The starting design is a 115-residue nanobody set against the epsilon chain of an Actinomycetota ATP synthase, lying across the target's strands and neighbouring loops with both its CDRs and its framework. The structures and binding effects described here are plausible, but all are computed rather than measured.

Target sequence: MATLNVAMTSTKRNVWEGDASLVVLRTLDGEVGIMPGHSPLMGMLSDGPILIRPVEGEDIRAYIHEGFCTVDGNRVIILAEWLEMASEIDVRQAEQELEEARKQGTEAEVRKQEGRLQVAVGPHH

Starting nanobody: QVQLQESGGGLVQPGGSLRLSCAASGSTIRGAYLGWYRQPPGKQREWVATISPDGYTAYADSVKGRFAISRDNAKNTVYLQMNDLKPEDTAVYYCNAIQSFRISWGQGTQVTVSS

Predicted starting complex, target first:
């Protein structure tokens, strides 16, 4: 059984390609973990985090906006209108936007900034 | 946040077997994607096996047919049964959990396969 072959692309650039053991993302129906041999999938992604576990090296984390995913065999294609890699997220800006969203009570913006921060800072370890 | 601790490593002869255990605490592993990685001497960490919440498994080609990952949700533990061990399997083995986009790693257990 082969690994996943993953391509993650935004409208403006190829973001990442490589072999992976797992891709975790959120569809409109909820969180989905994609492993080698996953059944075919085609669908819209909810805005939120994406986690890719390469077969070698560090995990790839990103926040995706207006995305689409296809899975066919072990080929996984992730397309997004806009995408931020963890290293590209301005943590200070996201923290400021979260604070403002909480003051204004804009629940959708709170969720967005919390998600961007989760991607940017990652787990405590 | 789940905390993970590996055990069961050691020195074994080529062709031998070992079973690694990874005990989780702090949270249940129900709903988690669990895995084993290894870091051979002087190389970067590489994927070994993954098991889904539903029990579906996947293996790296180098270990397929020799290693088996399993989970026991009631004991909050993931296992790696390693059979027909080869010197190339010498590494520090790490267990790993992903749940709700959070990642946890264990501290690792040394496996050495030598004559």
């Amino acid at each position: 059984m082969a690994t996943l072959n993953v391509a993650m692309t935004s409208t403006k650039r190829n973001v990442w390609e490589g072999d992976a053991s797992l891709v975790v993302l959120r569809t409109l129906d909820g969180e989905v973990g994609i492993m080698p041999g996953h059944s075919p999938l085609m669908g819209m992604l909810s805005d939120g985090p994406i986690l890719i576990r390469p077969v070698e090296g560090e995990d790839i984390r990103a926040y995706i906006h207006e995305g689409f995913c296809t899975v066919d065999g072990n080929r996984v294609i992730i397309l997004a209108e806009w995408l931020e890699m963890a290293s590209e997220i301005d943590v200070r800006q996201a923290e400021q936007e979260l604070e403002e969203a909480r003051k204004q009570g804009t629940e959708a913006e709170v969720r967005k900034q919390e998600g961007r921060l989760q991607v940017a800072v990652g787990p405590h370890h | 946040q789940v905390q993970l601790q590996e055990s069961g490593g050691g020195l074994v002869q080529p062709g031998g077997s070992l079973r690694l255990s990874c005990a989780a605490s702090g949270s249940t592993i129900r709903g988690a994607y669990l895995g084993w990685y290894r870091q051979p001497p002087g190389k970067q960490r590489e994927w070994v096996a993954t098991i889904s919440p539903d029990g579906y498994t996947a293996y790296a080609d180098s270990v397929k047919g020799r290693f088996a990952i399993s989970r026991d949700n009631a004991k909050n533990t993931v296992y790696l049964q390693m059979n027909d061990l080869k010197p190339e399997d010498t590494a520090v083995y790490y267990c790993n959990a992903i749940q709700s986009f959070r990642i946890s790693w264990g501290q690792g257990t040394q496996v050495t396969v030598s004559s």

Numbering is sequential along each chain, not by an antibody scheme. The binder's Y33, T50, Y56 and A58 gather around target M35 and P36. Framework Y37 hydrogen-bonds to target S21 and R53, and W47 pairs backbones with target V55. In CDR3, N96 also bonds to R53, I98 and I103 rest on target L51, and F101 lies against target V24, L25, R26, E31 and P49. Each step edits the binder and is compared with the template, the best design so far, which is initially this one.

Step 1 combines Y33N in CDR1 with T50H in CDR2 and comes out far behind in the prediction. In the template, Y33 touches target L22, G33 and M35 and bonds to the G33 backbone, while T50 leans on M35. The variant has no reliable pose, so its contacts are unknown, but both edits put more polar groups against a largely nonpolar patch.

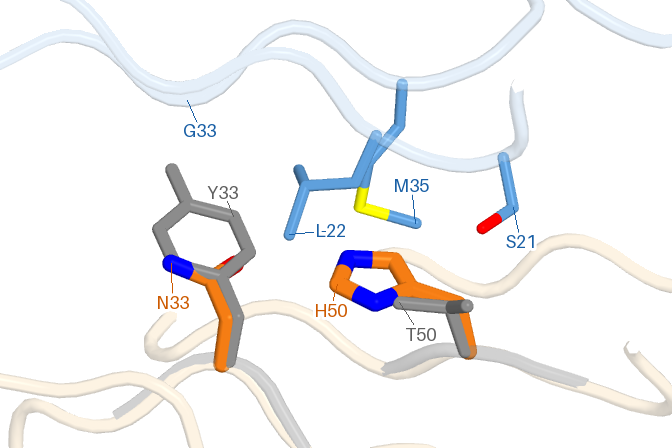
Y33N and T50H overlaid on the template pose near target L22, G33 and M35, with old side chains gray, new ones orange and target residues blue. Here and below, any dashes link polar atoms that lie close in one sampled model; the text counts only contacts that most of the models share.

Step 2, T50A with I51V, underperforms badly in silico. Both edits shorten CDR2 side chains near target M35, which T50 presses against and I51 only grazes. The model cannot place the variant with confidence; lost packing on the methionine, or weaker support for the loop, may be why.

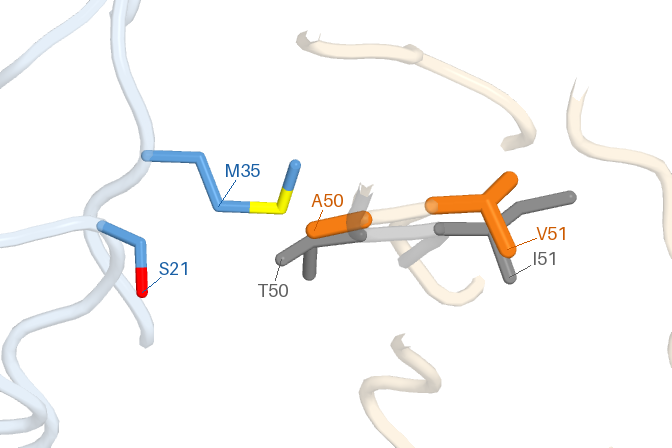
T50A and I51V beside target S21 and M35.

With S52L and I103H, step 3 falls well behind in the prediction. The binder's S52 scarcely reaches target M35, while I103 lies on target L51 and D59. Leucine adds bulk to CDR2 and histidine replaces a greasy CDR3 contact with a polar ring, but without a dependable pose neither can be singled out.

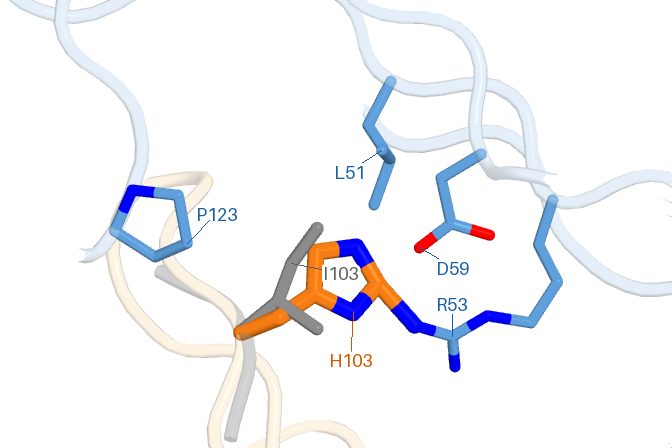
I103H near target L51, R53 and D59.

Step 4 pairs N96L and F101A, both in CDR3, and heavily underperforms in silico. Leucine cannot make the side-chain hydrogen bond that N96 makes to target R53. Alanine removes the ring that spans the target patch from V24 to P49, and no clear binding arrangement emerges.

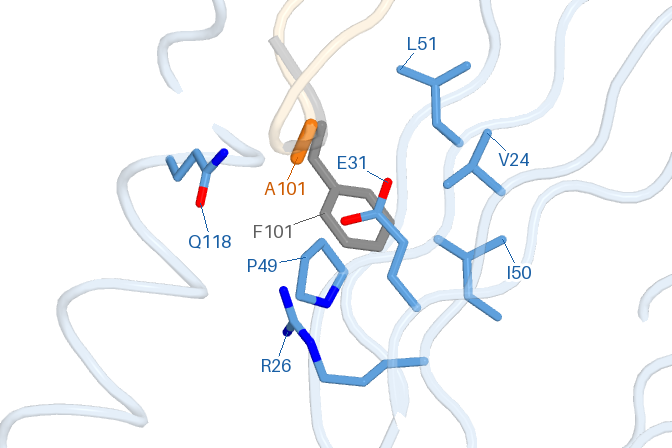
F101A overlaid on the template pose among target V24, R26, E31 and P49.

I98V and F101L, in step 5, come out far behind in the prediction. Valine trims the side chain resting on target L51 and R53. Leucine keeps binder position 101 hydrophobic but lacks the broad, flat face of phenylalanine, which may matter here, since the pose becomes uncertain.

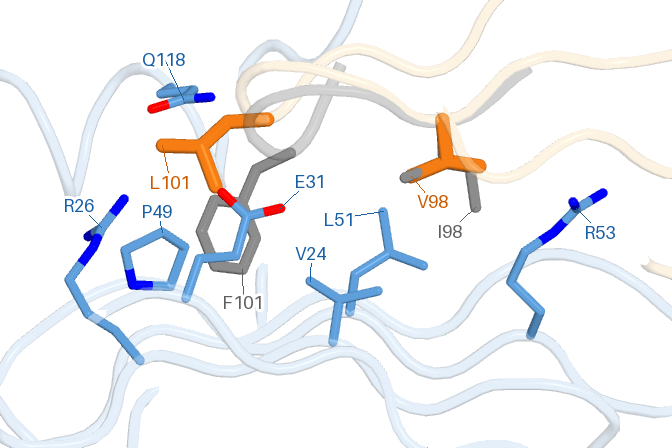
F101L and I98V overlaid on the template pose near target V24, P49, L51 and R53.

Step 6 makes S52N and I98L and underperforms by a wide margin in silico. Asparagine enlarges a residue at the fringe of target M35, and leucine moves the branch point of the side chain lying on target L51 and R53. These modest changes leave no trustworthy pose, and the template's contacts do not explain so large an effect.

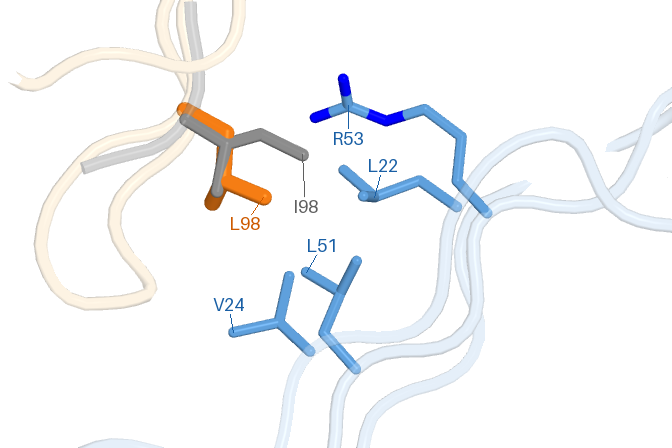
I98L beside target L22, V24, L51 and R53.

In step 7, N96Y joins F101L, and the pair comes out a long way behind in the prediction. Tyrosine puts a large ring where a small amide bonded to target R53. The variant cannot be placed reliably, as in step 5, which casts suspicion on the edit they share, F101L.

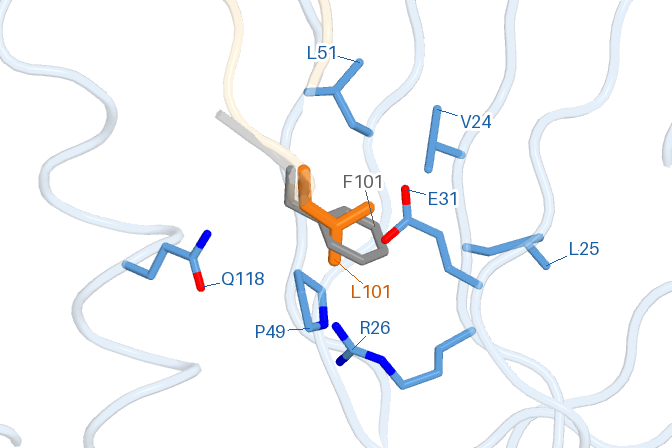
F101L overlaid on the template pose among target V24, L25, R26 and P49.

Step 8, I51L with F101H, sharply underperforms in silico. The binder's I51 has little contact to lose. Histidine keeps a ring at 101, but a smaller, more polar one that probably suits target V24 and P49 less well. The pose is again unresolved.

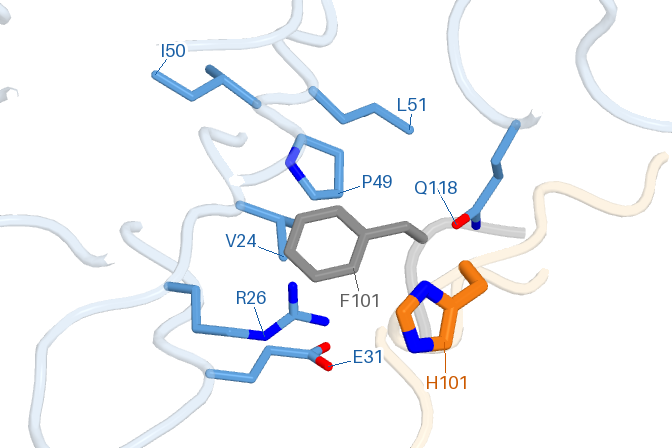
F101H overlaid on the template pose near target V24, R26, E31 and P49.

Step 9 brings Y33V and N96E and comes out about level in the prediction. V33 keeps the contact with target L22 but gives up G33 and M35, while E96 forms a salt bridge with target R53. The binder shifts: W47 trades target T3 for M1, Y56 reaches target G37 and H38, Y37 loses its bond to target S21, and E46 leaves the like charge of target E56. Gains and losses appear to cancel, and the template stays.

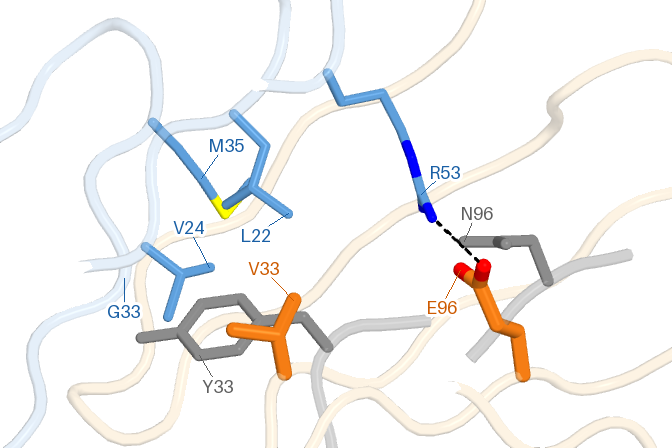
Y33V and N96E with target L22, G33, M35 and R53.

S100H and F101G put step 10 far behind in the prediction. The binder's S100 bonds to target Q118 through its backbone, which histidine could in principle also do. Glycine removes the whole F101 side chain and makes the loop more flexible, the likelier reason that no firm pose is found.

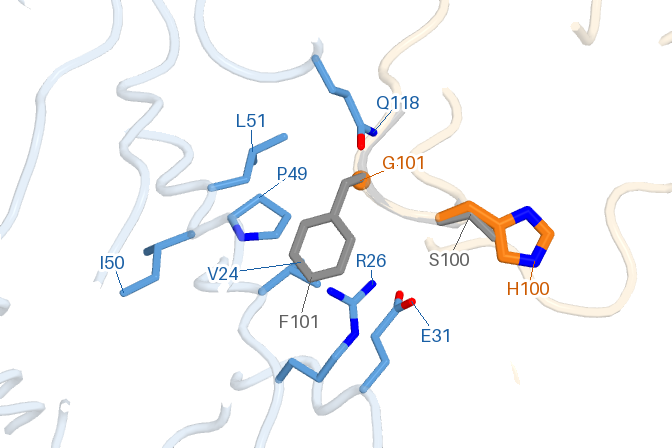
F101G and S100H overlaid on the template pose near target V24, P49 and Q118.

Step 11 tries Y33H and S100D, which underperform severely in silico. Histidine is too short to place a donor where the Y33 hydroxyl sits by target G33, and aspartate adds negative charge to a loop that lies near target E31. Either could contribute, but the modelled complex is too uncertain to tell.

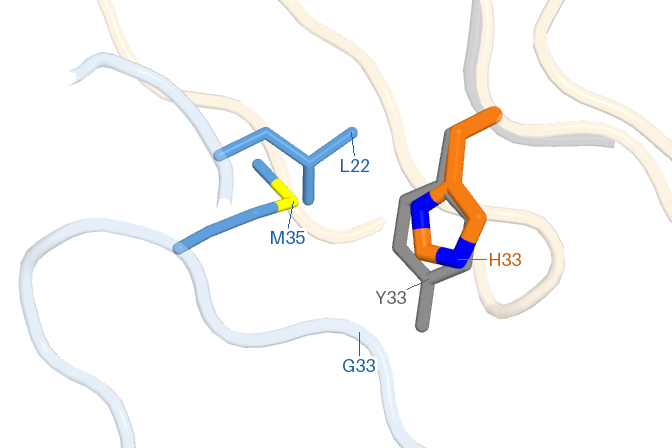
Y33H overlaid on the template pose beside target L22, G33 and M35.

For step 12, I51V and F101S, the design comes out well behind in the prediction. The valine edit affects a residue that only brushes target M35. Serine offers a small hydroxyl where a ring covered target V24 and P49, so lost packing plausibly explains the lack of a settled pose.

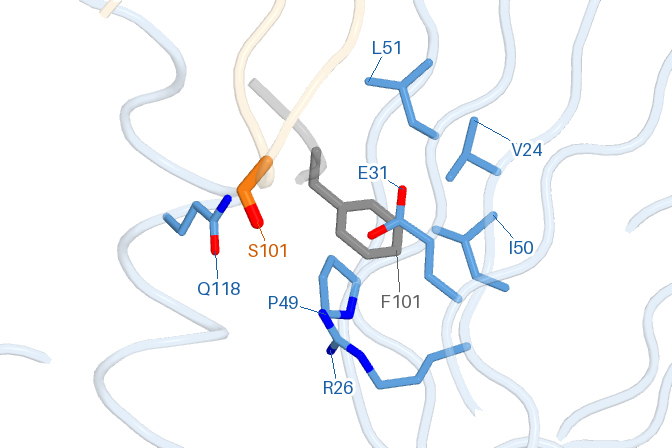
F101S overlaid on the template pose among target V24, R26, E31 and P49.

Step 13, S100F with F101G, greatly underperforms in silico. In effect it moves the phenylalanine one place back, to the position whose backbone meets target Q118. No convincing pose results, suggesting that a ring next door cannot stand in for F101.

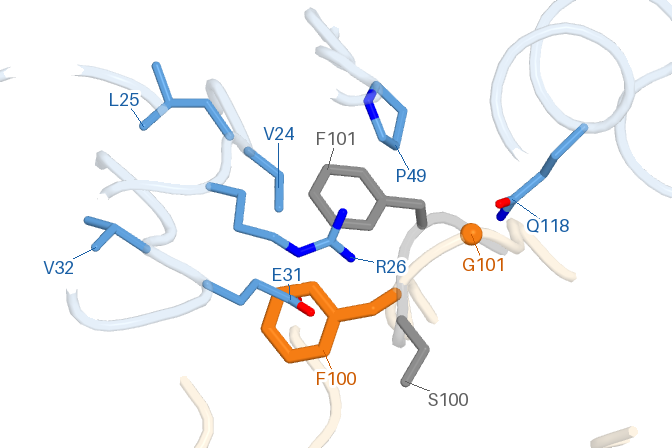
F101G and S100F overlaid on the template pose near target V24, E31, P49 and Q118.

Step 14 combines N96H and I98V and outperforms the template in silico. H96 lies against target R53 without the former hydrogen bond. V98 keeps target L51 and exchanges R53 for L22, a nonpolar setting that suits valine. The gain cannot be assigned to either edit alone, though valine's acceptance here points further to F101L as the problem in step 5. Both edits enter the template.

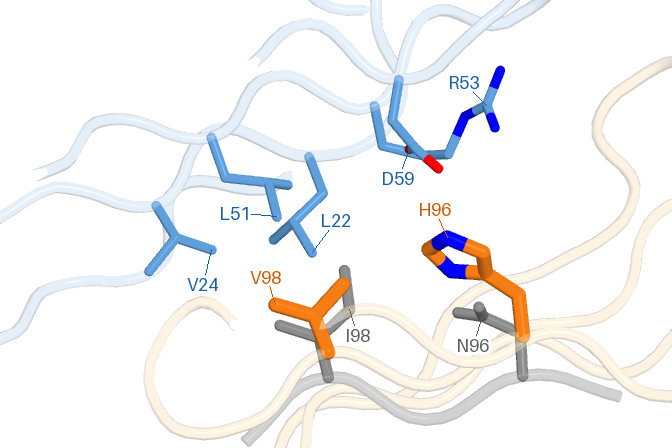
I98V and N96H with target L22, V24, L51 and R53.

Y33R and S100T, in step 15, come out far behind the new template in the prediction. Threonine is a mild change where the contact with target Q118 runs through the backbone. Arginine replaces the ring on target L22 and M35 with a flexible, charged chain, and seems the likelier reason the pose is no longer dependable.

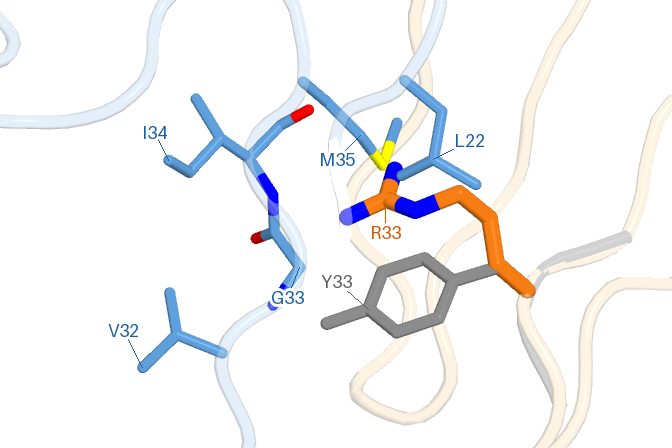
Y33R overlaid on the template pose beside target L22, G33 and M35.

Step 16 makes Y59K in CDR2 and I103T in CDR3, and comes out ahead in the prediction. Y59 only skimmed target A2, and K59 has no lasting target contact. I103 lay on target L51, D59 and R61, whereas T103 keeps just L51. A small polar side chain may suit that charged border, but the contacts do not really explain the gain. Both edits are carried forward.

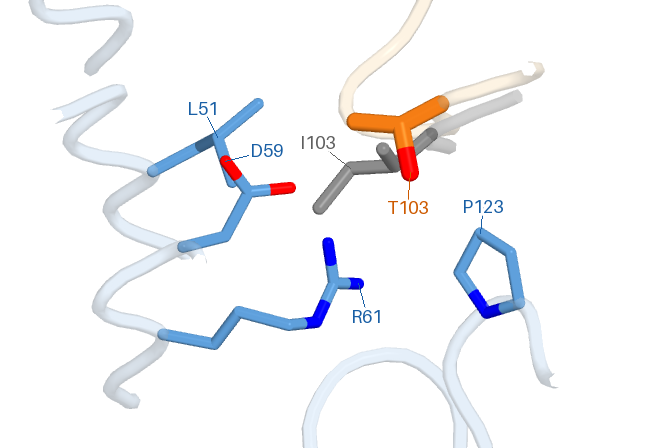
I103T beside target L51, D59 and R61.

Step 17 reverts position 96 with H96N and adds S100R, outperforming the template in silico. N96 now only brushes target R53, where histidine rested against it. Framework Y37 gains hydrogen bonds to R53 and the target's P54 backbone, and packs against target V55. R100 keeps the backbone bond to target Q118 and shows no salt bridge, so the benefit may come from how the framework settles. Both edits are kept.

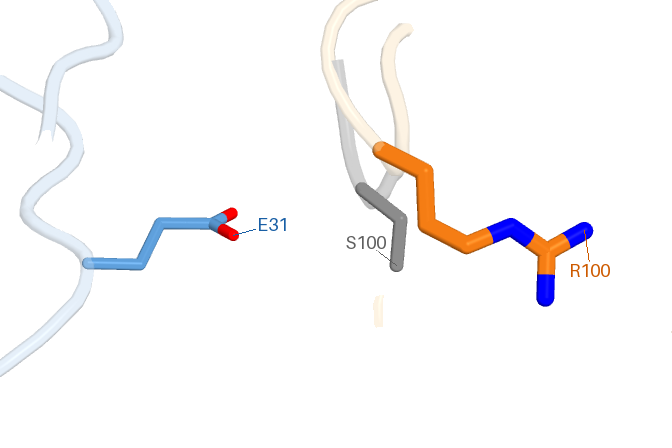
S100R near target E31.

The step 17 design is the best overall and comes out far ahead of the start in the prediction, with a confidently modelled interface. It carries Y59K, I98V, S100R and I103T. In this model, T103 hydrogen-bonds to target D59 and framework W105 rests on target R53.

Final nanobody: QVQLQESGGGLVQPGGSLRLSCAASGSTIRGAYLGWYRQPPGKQREWVATISPDGYTAKADSVKGRFAISRDNAKNTVYLQMNDLKPEDTAVYYCNAVQRFRTSWGQGTQVTVSS

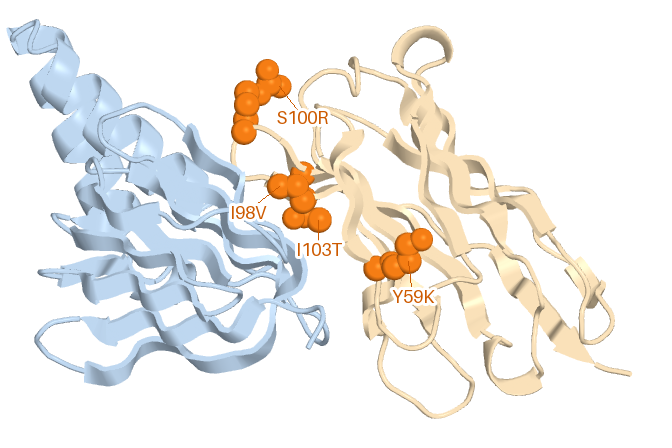
The whole final complex, with the target pale blue, the binder pale orange and side chains that differ from the start as orange spheres.

The predictions favor keeping phenylalanine at binder position 101, over target V24, L25, R26, E31 and P49. Every variant replacing it falls far behind, although each also carries a second edit. They favor a compact, branched hydrophobic residue at 98 against target L22 and L51, and keeping Y33 and T50 around target M35. Valine at 33 breaks even alongside N96E, while variants with polar or charged replacements there fare poorly.

Framework Y37 and W47, never edited, hold the target's S21 and R53 to V55 region in the best model. Position 96 accepts asparagine, histidine or glutamate near target R53, depending on the other edits. Position 100 makes its bond through the backbone and accommodates arginine, and 103 accommodates a small polar residue beside target D59. The changes to avoid, on these predictions, are shrinking or moving the F101 ring, making the contacts around target M35 more polar, and assuming that CDR2 positions 51 and 52 are free to vary because they hardly touch the target.